User: A phenylalanine that follows two prolines in a loop stands out at this site on a GIY-YIG domain-containing protein from Hyphomicrobium.

The target sequence is: MGLQGFAPQKNVERIPAVYWPGVSGALHLHWAFSCRELPPFAAGHFNYVFVRSMPDGERTPLFIGETANFIERMQDHEQWRNAICLGMNEVHVNLSADSYWGRRLIESDLLQTHRPPLNRG

The starting nanobody is: EVQLVESGGGLVQPGGSLRLSCTTSTSDYINVFTGWYRQAPGKQRELVASIMGNGSSYYADSMKGRFTISRDNARNTVFLEMNNLTTEDTAVYYCNAFFIGIDGELALYWGQGTQVTVSS

The two are predicted to dock like this:
Amino acid sequence: MGLQGFAPQKNVERIPAVYWPGVSGALHLHWAFSCRELPPFAAGHFNYVFVRSMPDGERTPLFIGETANFIERMQDHEQWRNAICLGMNEVHVNLSADSYWGRRLIESDLLQTHRPPLNRG
Amino acid sequence: EVQLVESGGGLVQPGGSLRLSCTTSTSDYINVFTGWYRQAPGKQRELVASIMGNGSSYYADSMKGRFTISRDNARNTVFLEMNNLTTEDTAVYYCNAFFIGIDGELALYWGQGTQVTVSS
């Protein structure tokens, strides 16, 4: 006997969590957004991964970065266009760092594990 | 559970001002983003302004100089001050917000909207 008559609330959207492992052994929590429907995290300070997500659940990191101002960064982000060409459909956002150096440490930790094609090898 | 309640809409003459409020029902959640949007009849919903949990703000180009977004953490409220209103500002105004809940999950919530009508 299941629950009938309940529909998901239209005014709530849960954002999927994705963990990306780093070379340190840390699991870095990210939130998965569609690249077509990114919220305007204007002037936001965060780490991000451009991701190709396949229907079978496979996720390929295409670019790893950090930003102090995502809106301004995206106005001239050469790797955004390249990632789109490689099939990017998601941007994973990590909100955990509270400083520039914290973001750089996370970025480095992830880059040493994943080596995305749009970062230098 | 988080609920967002918009208030402060109404009828105003051209050149007038309104202050909209977006109030959350609880202080137990961490607000990381709040945005104000509007939708005029027959048009797509558009971003007006947004504010991050750290206080950084953004304005759509057409709103710069006329609208101000601000946050009052003591009241769990984000305000949108709208000045020099014209009939083109007539719309339903919505807020949304991202919260990290006590379970550590990120969720996006929408309010139900408040009507702003600018008419002579």

Expert: All structures and binding outcomes here are computed, and none has been checked by experiment. Numbering is sequential along each chain and follows no antibody scheme. Each mutant is compared with the parent sequence, the best design up to that point.

User: The starting nanobody has no reliable placement on the target, so its contacts are unknown. Does Y109N, in CDR3, improve or worsen predicted binding?

Expert: It is predicted to worsen it. The mutant cannot be placed reliably either, so no contact explains why.

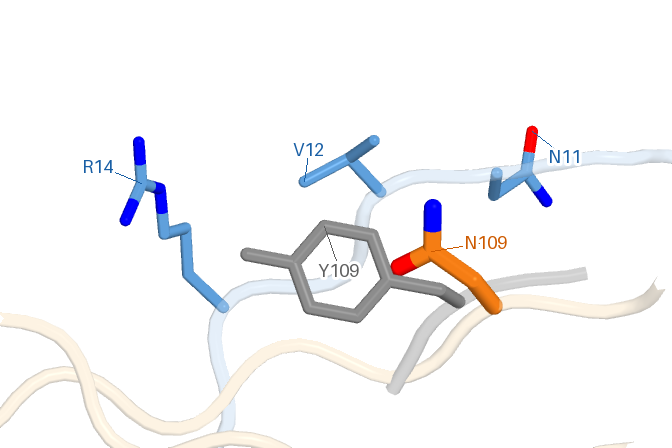
Y109N is shown near target N11, V12 and R14, with the old side chain gray, the new one orange and target residues blue. Throughout, dashed lines are the polar contacts of just the one model drawn; the discussion ignores those that don't recur across predictions.

User: Does S50K, at a CDR2 serine whose partners are also unknown, strengthen or weaken the modelled complex?

Expert: It weakens it, by prediction. The binding mode stays unresolved, leaving the cause open.

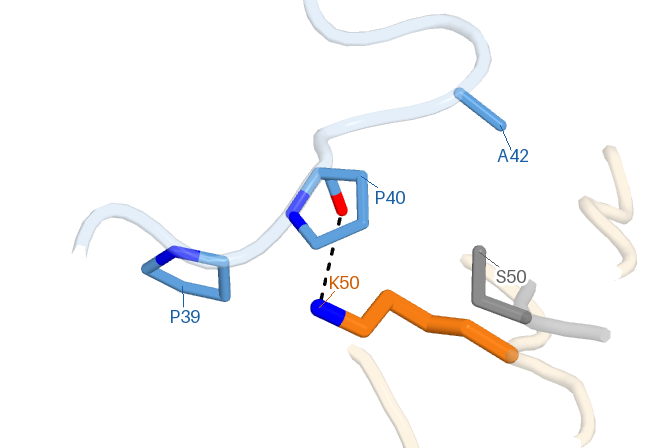
S50K is shown with target P39, P40 and A42.

User: F33 in CDR1 has no assignable contacts. Would F33A likely compromise the binder's hold?

Expert: Unlikely; the hold is predicted to tighten. A credible pose appears, with binder A33 against target F41, that loop phenylalanine. A methyl group probably leaves room for the loop where a ring does not. This mutant becomes the parent sequence.

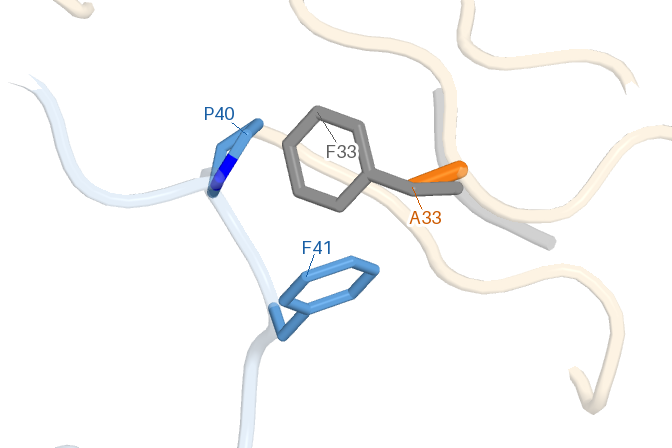
F33A is shown with target P40 and F41.

User: S56 in CDR2 grazes target A43, and L108 in CDR3 makes a backbone-to-backbone hydrogen bond with target E13. Is S56R with L108S harmful or helpful?

Expert: Helpful, the prediction suggests, and both swaps carry forward. Binder R56 lies against target H45 and hydrogen-bonds to it and to the backbone of target A68, while binder S108 keeps the E13 bond. The pose shifts, bringing binder A33 onto target P40 and binder R45 into a salt bridge with target E37. Arginine's reach may help, but neither swap can be credited alone.

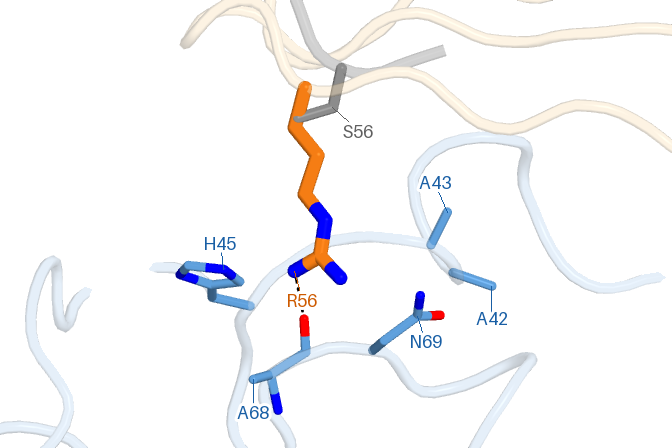
S56R is shown with target A43, H45 and A68.

User: Binder Y109 now rests on target V12. Does Y109H compromise binding relative to the parent sequence?

Expert: Yes, predicted binding suffers. Histidine still meets V12, but binder R45 loses its salt bridge to target E37. A smaller, more polar ring may be a poorer partner for valine.

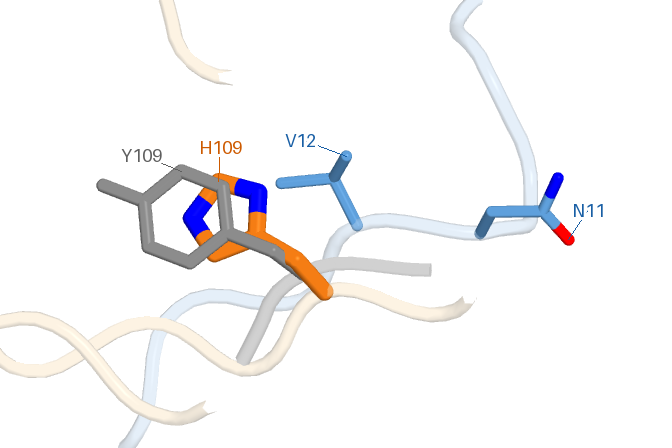
Y109H is shown with target N11 and V12.

User: Binder S50 touches target P40 and hydrogen-bonds to its backbone. Would you expect S50P to loosen the hold?

Expert: No, the predicted hold is about the same, and the parent sequence stays. Proline gives up the hydrogen bond but contacts target P40 and A43. Binder Y37 also gains P40, while binder W110 stops packing against target N11. The gains and losses plausibly cancel.

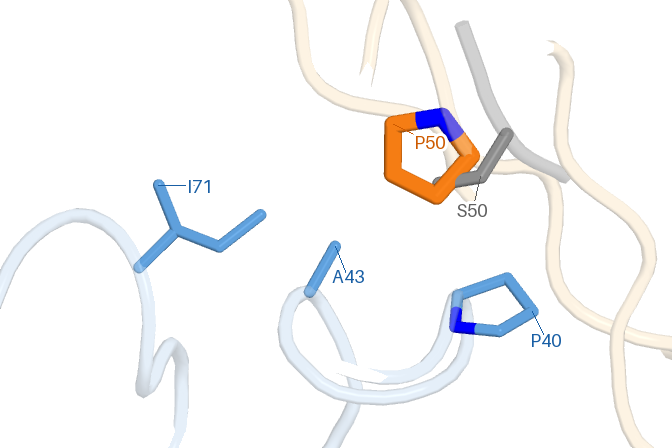
S50P is shown with target P40, A43 and I71.

User: Can you tell me whether Y109F, at the binder tyrosine on target V12, improves or worsens binding?

Expert: Neither; it looks neutral in the prediction and is not kept. Phenylalanine touches target F6, Q9 and V12, and binder V2 and Y29 pick up contacts near the target's N-terminus. However, binder D103 loses its salt bridge to target R14, and binder W110 its packing on target N11. Given the asparagine and histidine results, a largely nonpolar ring seems to matter more than the hydroxyl.

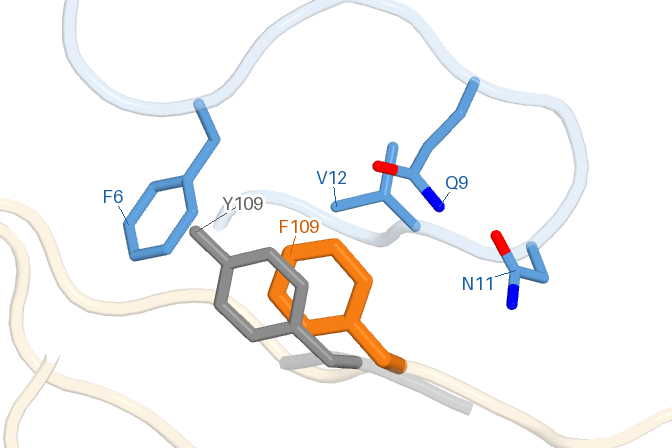
Y109F is shown with target F6, Q9, N11 and V12.

User: G35 in CDR1 brushes target P40, and binder S108 pairs with the backbone of target E13. Does G35T with S108P strengthen or weaken the complex?

Expert: It greatly weakens the predicted complex, and no dependable pose remains. Proline lacks the amide hydrogen used in strand pairing, and threonine could crowd P40. Either swap, or both, may be responsible.

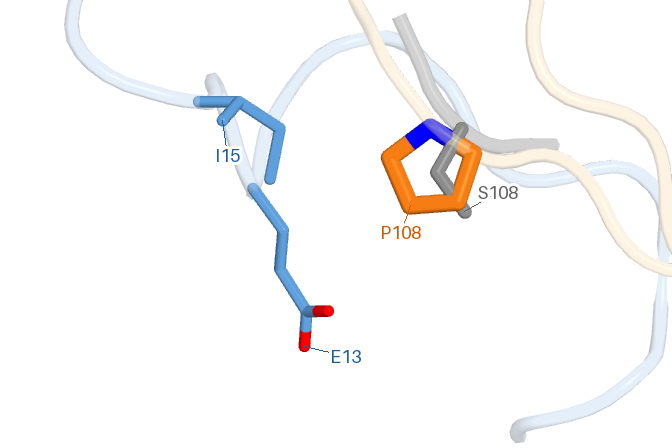
S108P is shown with target E13 and I15.

User: Would S108W, at that same backbone link to target E13, likely compromise the hold?

Expert: Yes, the predicted loss is severe. The binder no longer settles into a clear position. Tryptophan may be too bulky to let the two backbones meet.

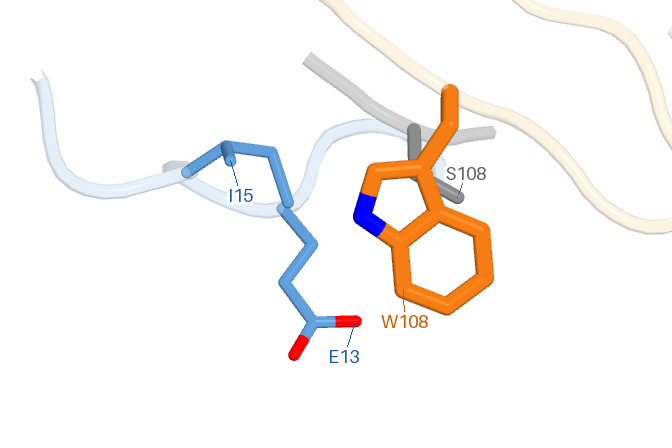
S108W is shown with target E13 and I15.

User: Binder A33 sits against target P40 and F41. Is the reversal A33F harmful or helpful?

Expert: Very harmful, according to the prediction. Phenylalanine touches both residues, but the pose moves. Binder R45 loses its salt bridge to target E37, and binder S50 loses its hydrogen bond and packing with P40. The ring apparently pushes the binder out of register, which fits the earlier gain from alanine.

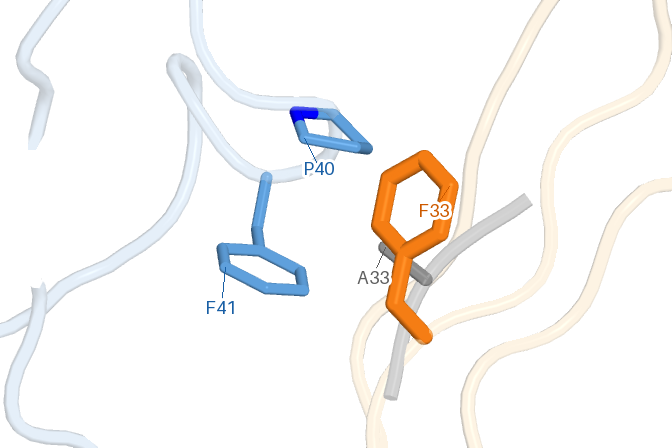
A33F is shown with target P40 and F41.

User: Does S108Y, again replacing the serine paired with target E13, compromise binding relative to the parent sequence?

Expert: Yes, predicted binding falls sharply, and the placement becomes uncertain. Leucine and serine both allow the backbone bond, so the trouble with tyrosine and tryptophan is probably their large, rigid rings.

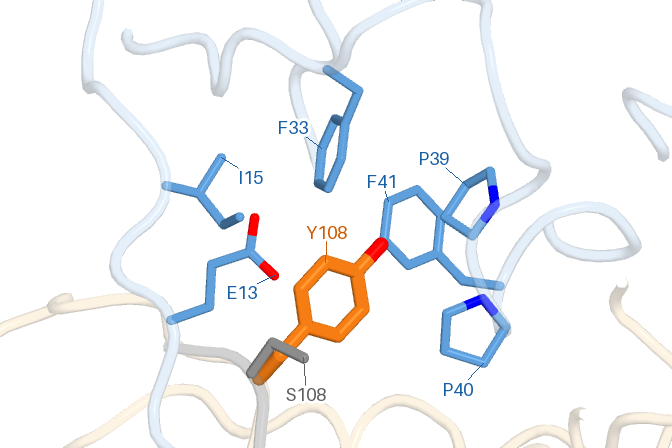
S108Y is shown with target E13, I15, F33 and P39 through F41.

User: A107 in CDR3 leans on target R14. Would you expect A107L to loosen the hold?

Expert: No, it is predicted to tighten it, and the swap joins the parent sequence. Leucine also lies against R14, perhaps covering more of the arginine's hydrocarbon stem. The gain comes even though binder D103 loses its salt bridge to R14 and binder W110 its packing against target N11.

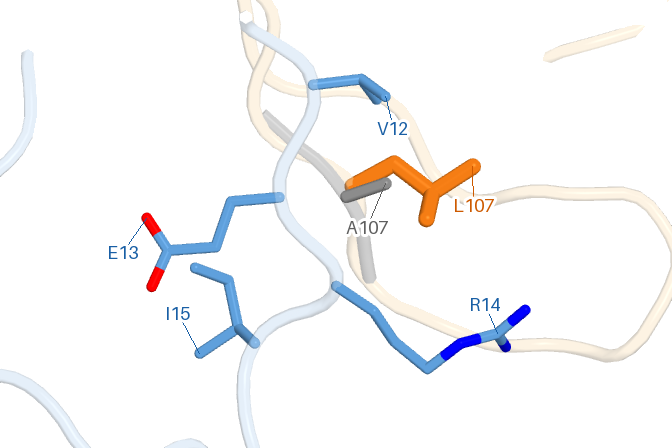
A107L is shown with target V12, E13, R14 and I15.

User: Y58 in CDR2 contacts target A43 and I71, while G104 in CDR3 just reaches target W31. Does Y58D with G104P improve or worsen binding?

Expert: It worsens predicted binding by a wide margin. Aspartate keeps only A43, and proline meets target L29. Binder V32, A33 and Y37 lose their packing on target F41, P40 and E37, respectively. This mutant alone cannot separate the two swaps.

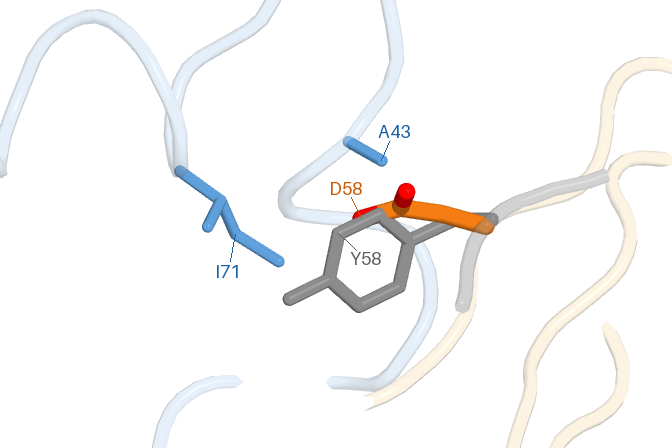
Y58D, from the double mutant, is shown with target A43 and I71.

User: Does Y58D alone, replacing that ring on target A43 and I71, strengthen or weaken the complex?

Expert: It weakens the modelled complex greatly. Contact with I71 disappears again, as does packing between binder Y37 and target E37. A short, charged side chain probably suits this nonpolar patch poorly. Y58D is therefore enough for a large loss, while the effect of G104P alone remains unknown.

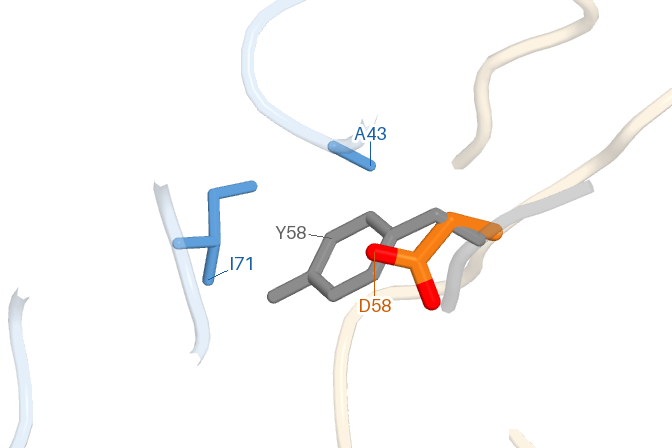
Y58D alone is shown with target A43 and I71.

User: M52 in CDR2 lies against target F41. Would M52I likely compromise the hold?

Expert: Yes, the hold is expected to weaken. Isoleucine still touches F41, so the contacts offer no explanation. Flexible methionine may simply fit around the ring better than a branched side chain.

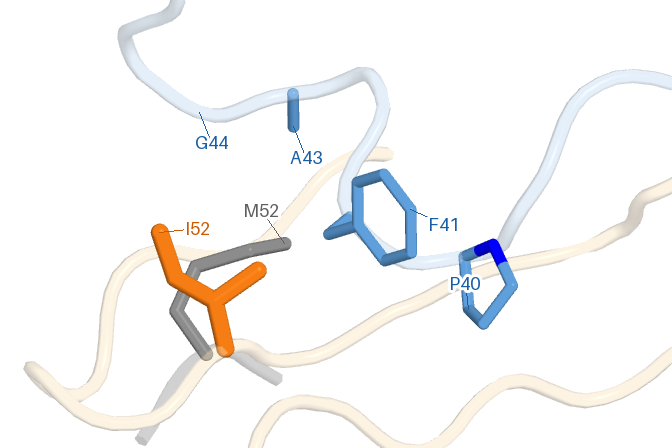
M52I is shown with target P40, F41, A43 and G44.

User: Y29 in CDR1 has no consistent contact with the target. Is Y29F harmful or helpful?

Expert: Harmful, going by the prediction. Phenylalanine finds no steady partner either. Target A43 gains contact with binder M52 but loses its hydrogen bond with binder R56 and its packing with binder Y58, and binder Y37 slips off target E37. The effect seems indirect, and its cause is unclear.

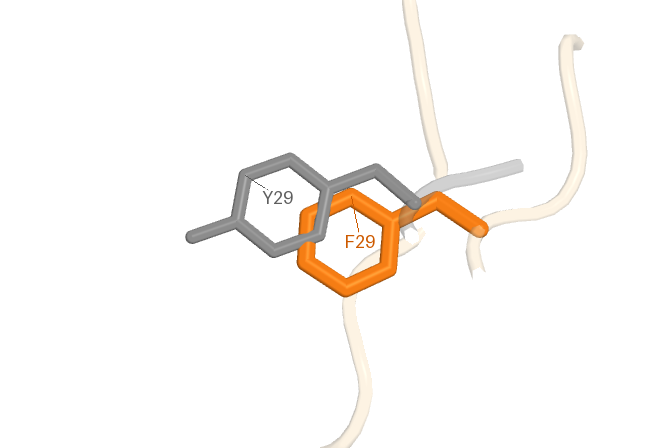
Y29F is shown with no target residue close enough to draw.

User: Which design comes out best overall?

Expert: The one carrying F33A, S56R, A107L and L108S. It is predicted to bind far better than the start, with moderate confidence in the modelled interface.

Its sequence is: EVQLVESGGGLVQPGGSLRLSCTTSTSDYINVATGWYRQAPGKQRELVASIMGNGRSYYADSMKGRFTISRDNARNTVFLEMNNLTTEDTAVYYCNAFFIGIDGELLSYWGQGTQVTVSS

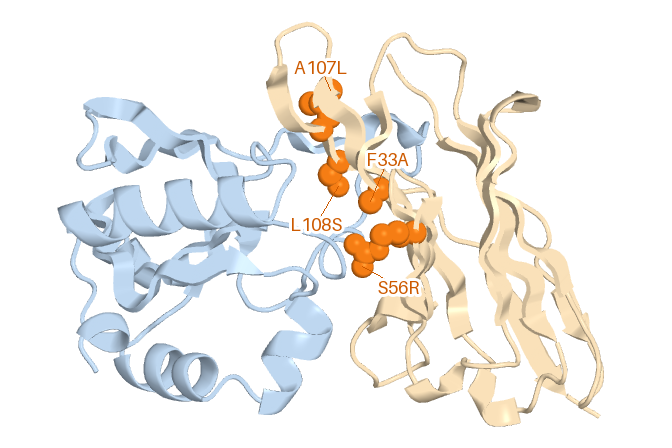
The whole final complex is shown with the target pale blue, the binder pale orange and the side chains that differ from the start as orange spheres.

User: What does this target want from a binder?

Expert: The predictions favor a nonpolar cradle for target P40 and F41, built from binder V32, M52, F98 and a small residue at 33. Beside it, they favor binder Y58 over target A43 and I71. Long, basic side chains sit at the edges, with binder R56 reaching target H45 and binder R45 pairing with target E37, though neither is tested alone.

They also favor backbone pairing of binder L106, S108 and W110 with target I15, E13 and N11. Along that stretch of the binder, leucine suits 107, serine fits 108, and tyrosine or phenylalanine serves at 109. Elsewhere, binder position 50 accepts serine or proline, and 29 does better as tyrosine than as phenylalanine.

The binder swaps to avoid, by prediction, are above all aromatic rings at 33 or 108 and aspartate at 58. Isoleucine at 52 and histidine at 109 also fare worse, as do lysine at 50 and asparagine at 109 in the starting nanobody. Proline at 108 is suspect, but appears only alongside G35T.